# Shaping a nanobody against an Amphibacillus winged helix regulator

The target is a winged helix-turn-helix transcriptional regulator from Amphibacillus, possibly one domain of the full protein.

Target sequence: MTQLFDEQTIEKTIRLFKMLSDKTRLSIMLLIKEQEMNVSEISRALNMEQSAISHQLSALRSERLVKSRREKRSVFYSPNDQHVYDILTQVIDHALEDDCNHTYPSTKSH

Starting nanobody: DVQLQESGGGLVQAGGSLRLSCAASGSITSLRILGWWRQAPGKEREFVARIILNYIELLADSVKGRFTISIDSAENTLALQMNRLKPEDTAVYYCFAKSKRDYWGQGTQVTVSS

Predicted complex (target, then binder):
């Protein structure tokens, strides 16, 4: 039996990209990739209210894109999905390439 | 490929200031991560500061409040302002950039005497 299309995998993939299509969530993920951080530290780094950051962290955690651990009275967040982070970094690297309309070479024989 | 060249290192007394600069051969604002690492004699190279997407600044705990990282897009340089320097800041400081691959500068010596 050949299954050419897996609807559940497609839906999960779409949901992942929708989660990544937000500036605040993207910024949080990039920030905590470099070091584990709590809500206060993320809020200060992004110059945003802690309640807004906490809301976005809750969404990211429920999609298993970040993980958390408690230390005393603080909760620290870190990456939870290396494959997603690898994809994210590749997309960002592509977006940062020189925008002279030649992000990959078009070669003619000389 | 990106070539990175540091300048601004030298000898300074404890409590003093230095400003490091890093010139890049390509547009510095097109690099995903720009930063500074340092290596003291007999120690591993360690993170000092970085800017992600020209937007998110991170500094190592040991330098927070004393060091500032910035980009001068007009001069196409990355800077590290180092204030209230301590002998433990003595190290070779390396400019670092990342896009598709990692790029490192040659390093510049910073020596802080008491």
């Amino acid at each position: 039996m050949t299954q050419l299309f897996d609807e559940q995998t497609i839906e999960k993939t779409i949901r992942l990209f929708k989660m990544l299509s937000d500036k605040t969530r993207l910024s949080i993920m990039l920030l905590i990739k470099e070091q584990e951080m709590n809500v206060s530290e993320i809020s200060r780094a992004l110059n945003m209210e802690q309640s807004a950051i906490s809301h976005q962290l809750s969404a990211l955690r429920s999609e298993r894109l970040v993980k958390s651990r408690r230390e005393k009275r603080s909760v620290f967040y870190s990456p939870n999905d290396q494959h997603v982070y690898d994809i994210l970094t590749q997309v960002i690297d592509h977006a940062l390439e020189d925008d002279c309309n030649h992000t990959y070479p078009s070669t003619k024989s000389h | 490929d990106v070539q990175l060249q540091e300048s601004g290192g030298g000898l300074v007394q404890a409590g003093g200031s230095l400003r490091l600069s890093c010139a890049a051969s390509g547009s510095i604002t097109s690099l995903r991560i720009l930063g500074w690492w340092r290596q003291a004699p007999g120690k591993e190279r360690e993170f000092v500061a970085r800017i992600i997407l020209n937007y998110i600044e991170l500094l190592a705990d040991s330098v927070k409040g004393r060091f500032t990282i910035s980009i001068d897009s007009a001069e196409n340089t990355l800077a590290l302002q180092m204030n209230r320097l301590k002998p433990e800041d003595t190290a070779v400081y390396y400019c670092f950039a990342k896009s598709k691959r990692d790029y490192w500068g040659q390093g510049t010596q910073v020596t802080v005497s008491s």

The site is mostly helical and draws on two stretches of the target, K23 to L46 and T89 to D98, both of which mix hydrophobic and polar side chains. Numbering runs sequentially along each chain and follows no antibody scheme. Every structure and outcome here is predicted by computer, and none has been measured.

Each variant is made from the parent, the best design so far. The starting nanobody has no reliable predicted placement on the target.

## The three CDR loops

The first variant, I52→F in CDR2, comes out behind in the prediction. A branched aliphatic side chain becomes a larger aromatic ring, but neither design docks convincingly, so contacts cannot explain the result. The starting design remains the parent.

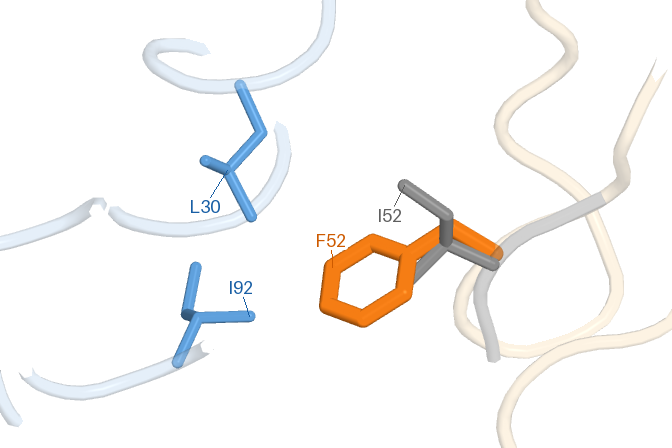
I52→F near target L30 and I92, with the old side chain in gray (laid onto the new pose), the new one in orange and target residues in blue. The close-ups each come from a single predicted structure, whose polar contacts are dashed; the text follows the consensus of the predictions, so the two can differ.

S99→T in CDR3 leaves predicted binding about the same and is not kept. Threonine retains the hydroxyl and adds a methyl group, and the placement stays uncertain.

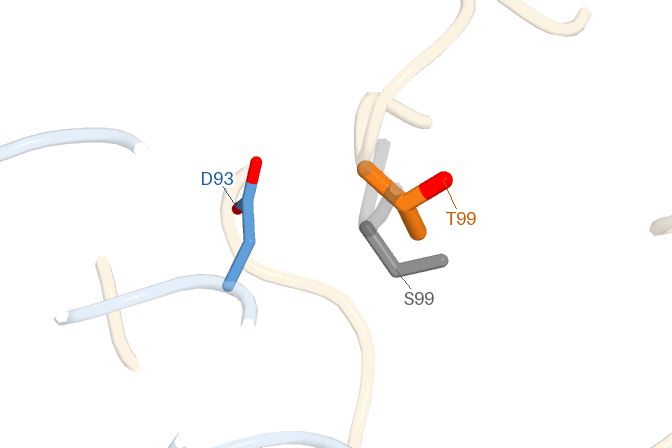
S99→T, shown with target D93.

With I33→W in CDR1, predicted binding is weaker, and the parent stays. Tryptophan needs much more room than isoleucine, though without a dependable pose we cannot tell whether crowding is the cause.

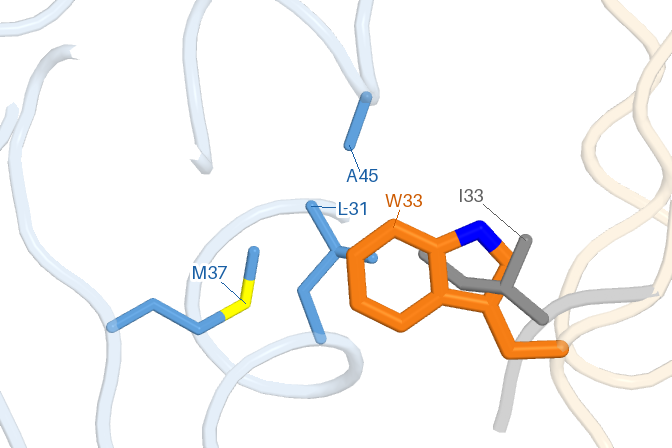
I33→W with target L31, M37 and A45, the parent laid onto the new pose.

L53→Q + S99→G comes out behind in the prediction. One mutation makes a hydrophobic CDR2 position polar, and the other allows CDR3 more flexibility. The docking is still unresolved and the two effects cannot be separated, and neither mutation is kept.

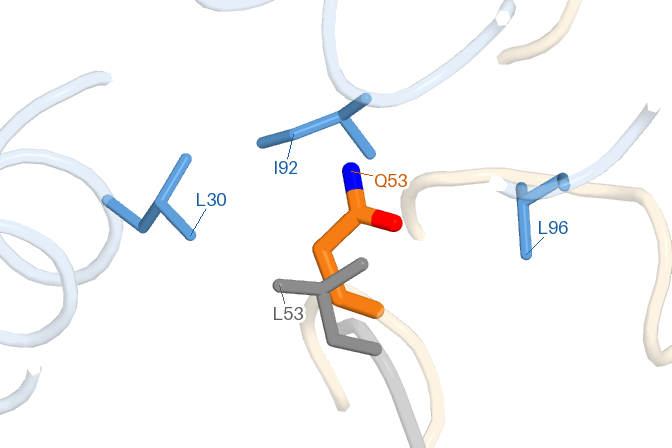
L53→Q, shown with target L30, I92 and L96.

S30→W in CDR1 comes out level with the parent in the prediction. The large ring settles the nanobody no better than the small hydroxyl does, and serine stays.

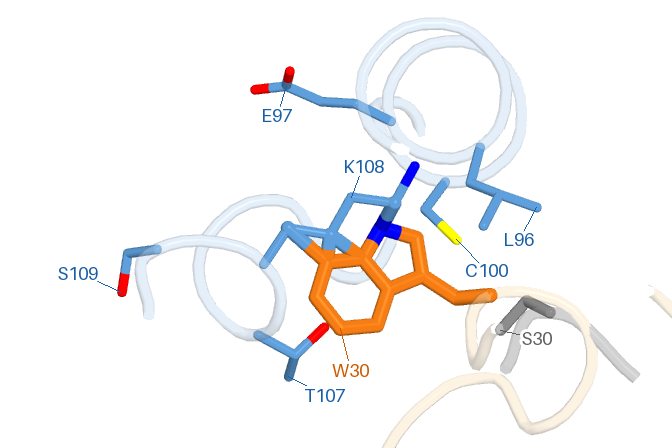
S30→W among target residues including L96, E97 and C100.

Predicted binding is weaker with R32→V, also in CDR1. A long, positive side chain becomes short and nonpolar, but neither model offers trustworthy contacts to interpret. The mutation is dropped.

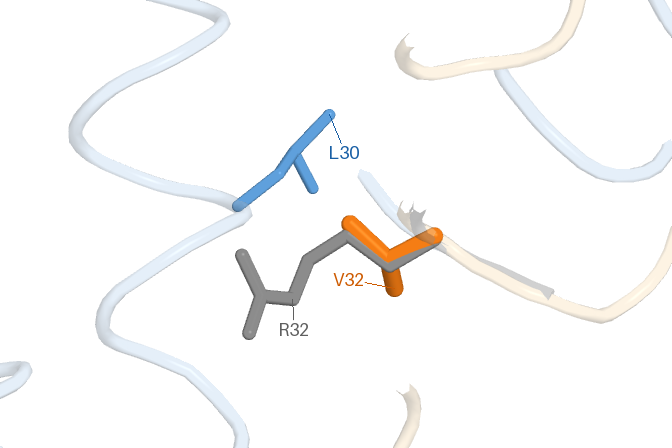
R32→V with target L30, the parent laid onto the new pose.

## CDR1, CDR3 and the target's acidic stretch

S30→K comes out ahead in the prediction and becomes the parent. The nanobody now takes a definite position, in which its K30 only grazes target L96. So light a contact hardly explains the gain. Target E97, D98 and D99 follow directly in the chain, so a positive charge may supply an attraction that neither serine nor tryptophan can.

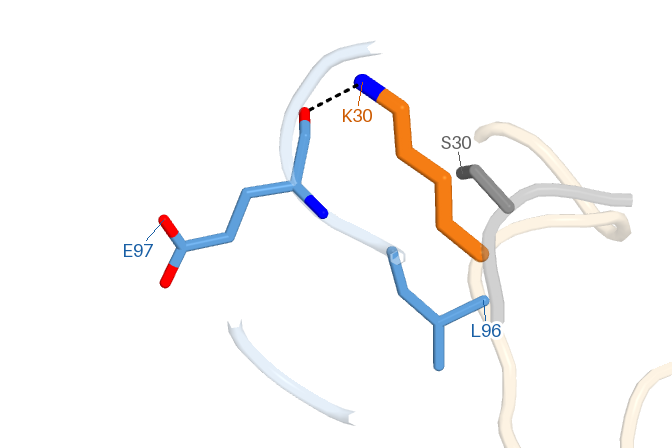
S30→K, shown with target L96 and E97.

K100→R in CDR3 makes predicted binding stronger and is carried forward alongside K30. The lysine has no consistent partner on the target, whereas the arginine rests against target D93 and forms a salt bridge with E97. Since both are positive, the likely difference is geometry: arginine reaches farther, and its flat guanidinium group offers hydrogen bonds in several directions.

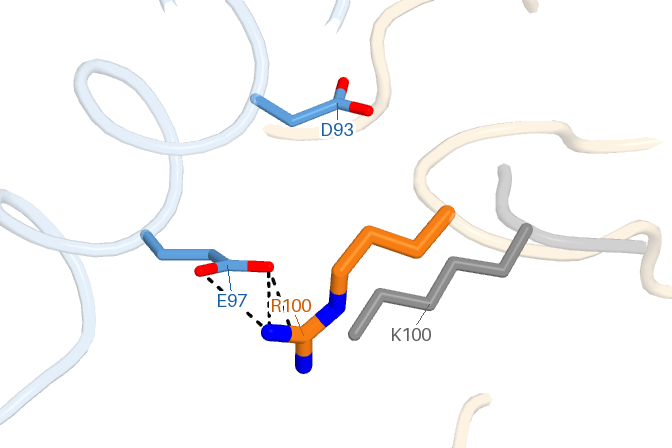
K100→R, shown with target D93 and E97.

R32→T falls far behind in the prediction. In the parent, binder R32 lies against target T89 and I92 and forms a salt bridge with D93, although it also sits near the positive target K33. Threonine removes that possible repulsion, but the variant no longer docks reliably. The arginine's charge pairing and packing apparently outweigh the cost of its neighbour, and it stays.

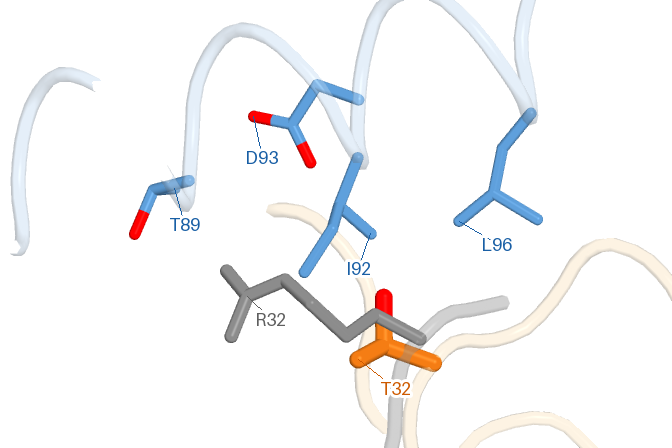
R32→T, shown with target T89, I92, D93 and L96.

R100→N gives weaker predicted binding and is not kept. Short, neutral asparagine holds on to neither target D93 nor E97, and the nanobody shifts. Binder K30 loses a salt bridge with target D99, while binder R32 and L53 come away from target T89 and L30, respectively. This suggests that R100 helps position the other loops too.

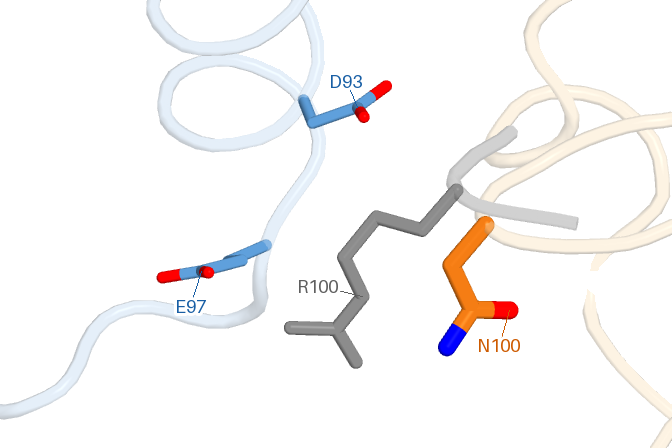
R100→N, shown with target D93 and E97.

## CDR2 and the helix around target L30

With I56→M, predicted binding is stronger, and the variant becomes the parent. Isoleucine contacts target S27 and L46; methionine keeps both and also reaches L30 and L31. Nearby, binder I52 gains contact with target E34. A flexible, unbranched hydrophobic chain plausibly fits among these leucines more easily than one that branches next to the backbone.

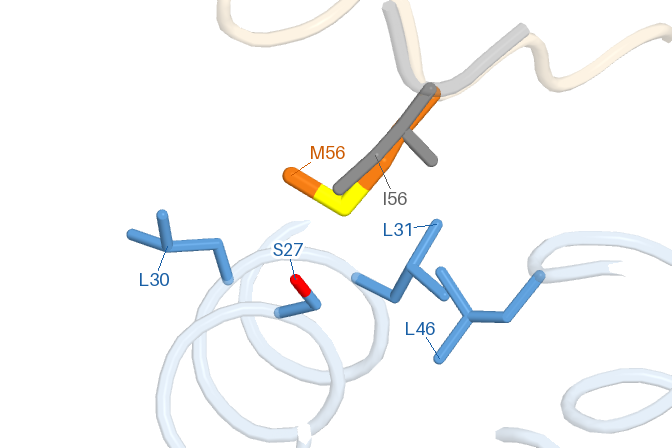
I56→M, shown with target S27, L30, L31 and L46.

I52→L comes out far behind in the prediction, so isoleucine stays. Binder I52 meets target L30, L31 and E34, and leucine lets go of L31. Binder L58 also loses target Q35, although binder L53 gains target L96. The two side chains are isomers, so shape probably matters here beyond hydrophobicity. The earlier phenylalanine result fits that reading, though it comes without a dependable pose.

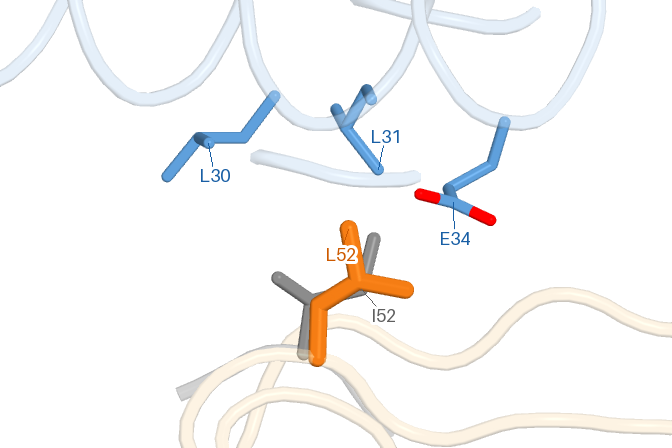
I52→L, shown with target L30, L31 and E34.

## Polar contacts across the loops

Predicted binding is much weaker with R32→S, which is discarded. Serine has neither the length to cover target T89 and I92 nor the charge to pair with D93. As with threonine, the nanobody's placement becomes uncertain.

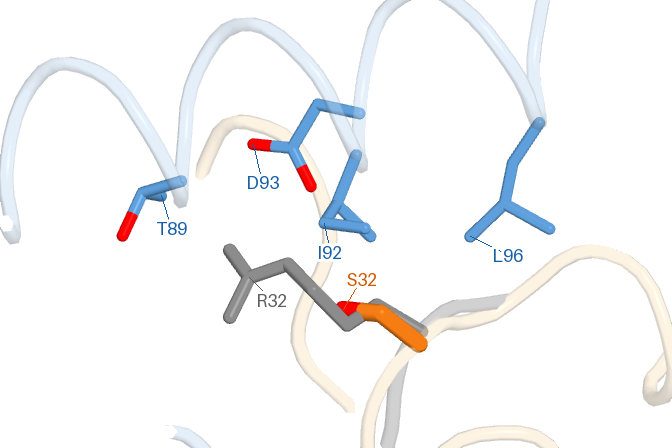
R32→S, shown with target T89, I92, D93 and L96.

The CDR2 pair Y55→I + E57→V lands far behind the parent in the prediction and is not kept. In the parent, binder Y55 makes a hydrogen bond to target S27, while binder E57 only brushes target A45. With both replaced by nonpolar residues, no clear binding mode remains. The lost hydrogen bond is a reasonable suspect, but no variant separates the two mutations.

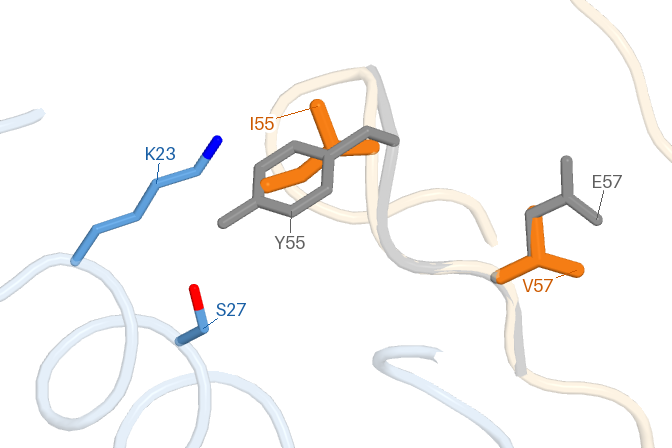
Y55→I + E57→V with target K23 and S27, the variant laid onto the parent's pose.

R32→K makes predicted binding much weaker. Lysine preserves the salt bridge with target D93 and the contact with I92, but gives up T89. CDR2 loosens as well: binder R50 no longer lies snugly against target E34, and binder I52 and L53 both lose target L30. Positive charge alone therefore seems insufficient. The parent keeps arginine, whose broader tip may help seat the whole interface.

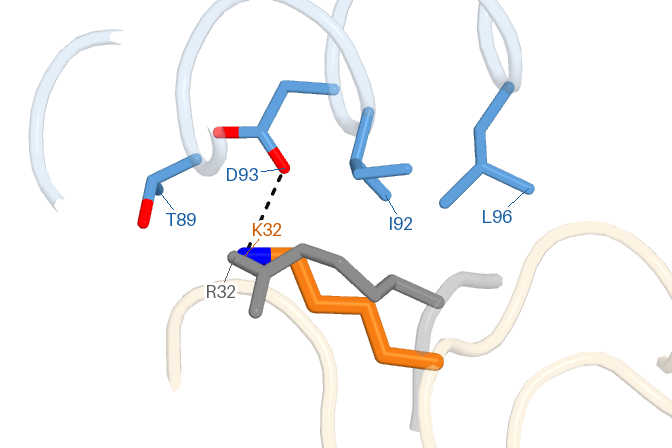
R32→K, shown with target T89, I92, D93 and L96.

R100→T comes out far behind in the prediction and is dropped. In the current parent, binder R100 makes a hydrogen bond to target Q90 in addition to touching D93 and pairing with E97. Threonine keeps none of these and has only a glancing contact with target E34, which hints at a different placement. Taken with lysine and asparagine, this points to a need for arginine's combination of reach, charge and hydrogen bonding.

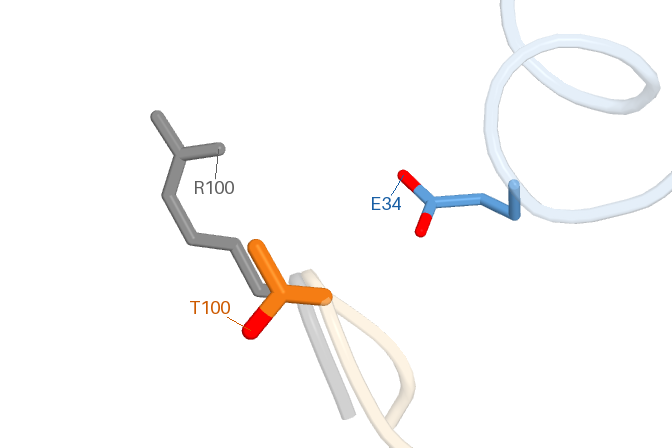
R100→T with target E34, the parent laid onto the new pose.

## The target's leucine patch and E34

With M56→V, predicted binding is much weaker, and methionine stays. Methionine spans target S27, L30, L31 and L46, whereas valine reaches only L31. Its neighbours suffer too: binder L53 loses target L30, binder Y55 loses its hydrogen bond to target S27, and binder L58 loses target M37. Valine is probably too short to hold CDR2 steady on this surface.

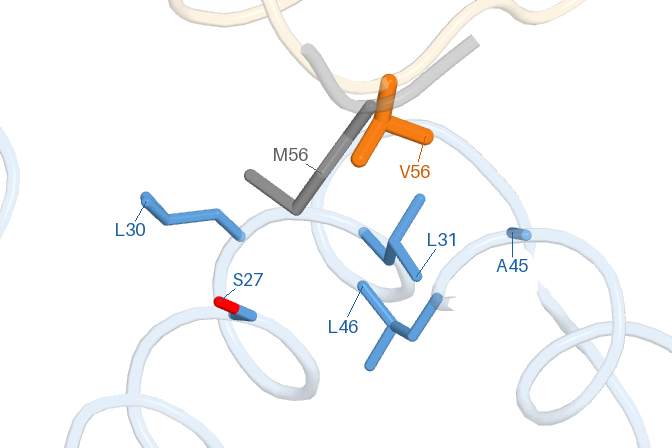
M56→V, shown with target S27, L30, L31, A45 and L46.

R50→K + M56→L, both in CDR2, comes out ahead in the prediction and becomes the parent. Lysine keeps the arginine's close contact and salt bridge with target E34. Leucine still covers target S27, L30 and L31, though not L46. Elsewhere, binder R32 and L53 lose contact with target T89 and L30, respectively.

These contacts do not explain the gain, and neither mutation can be credited alone. They do suggest that leucine, which like methionine has no branch next to the backbone, can fill much the same role.

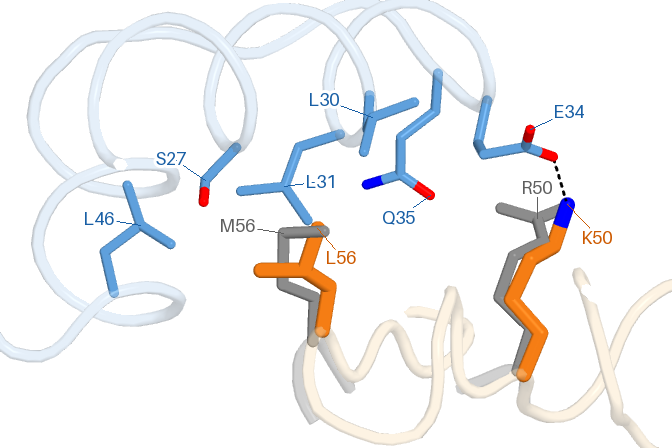
R50→K + M56→L, shown with target S27, L30, L31, E34, Q35 and L46.

L56→G leaves predicted binding far weaker, and the parent stands. Glycine removes the side chain that covers target S27, L30 and L31, and the nanobody ceases to dock convincingly. Lost hydrophobic packing is the likely cause, perhaps compounded by a more flexible loop.

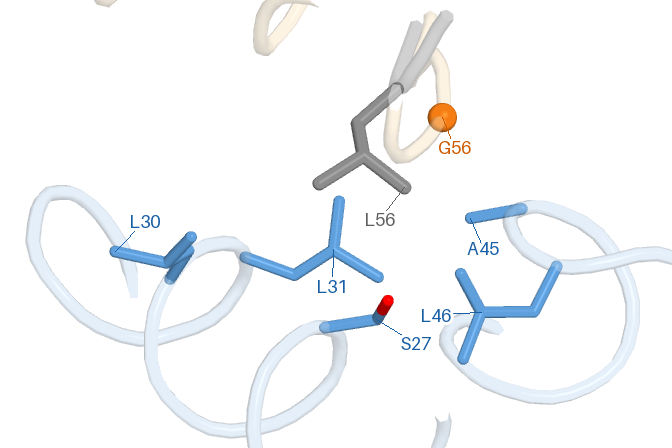
L56→G, shown with target S27, L30, L31, A45 and L46.

## The interface as a whole

The best design carries S30→K + R50→K + I56→L + K100→R. Its predicted binding is far stronger than that of the starting nanobody, and its interface is modelled with confidence.

Final nanobody: DVQLQESGGGLVQAGGSLRLSCAASGSITKLRILGWWRQAPGKEREFVAKIILNYLELLADSVKGRFTISIDSAENTLALQMNRLKPEDTAVYYCFAKSRRDYWGQGTQVTVSS

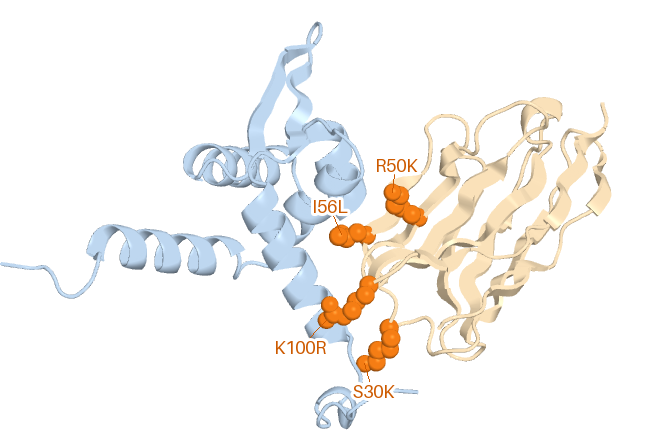
The whole final complex, with the target in pale blue, the binder in pale orange and the side chains that differ from the start as orange spheres.

The predictions favor a hydrophobic CDR2 laid over target L30 and L31. Binder position 52 does best with isoleucine, which touches both leucines. Position 56 suits a hydrophobic side chain that also reaches both: methionine, or leucine as tested together with K50. Around them, binder L53 meets target I92 and L96, and binder L58 covers target L31, E34, Q35 and M37. Binder Y55 lies against target K23 and S27 and makes a hydrogen bond to the latter. None of these three binder residues is tested on its own.

Around this core, the predictions favor positive side chains matched to the target's acids. Binder R32 pairs with target D93, and binder R100 pairs with target E97 while hydrogen bonding to Q90. Both positions prefer arginine even to lysine. At binder position 50, either residue pairs with target E34, and at position 30 lysine helps despite little direct contact in the final model.

The changes to avoid, by these predictions, are replacing the arginine at 32 or 100, putting leucine or phenylalanine at 52, shrinking 56 to valine or glycine, and exchanging Y55 and E57 together for aliphatic residues. The right charge or hydrophobicity appears to serve this target only when the side chain's length and shape also fit.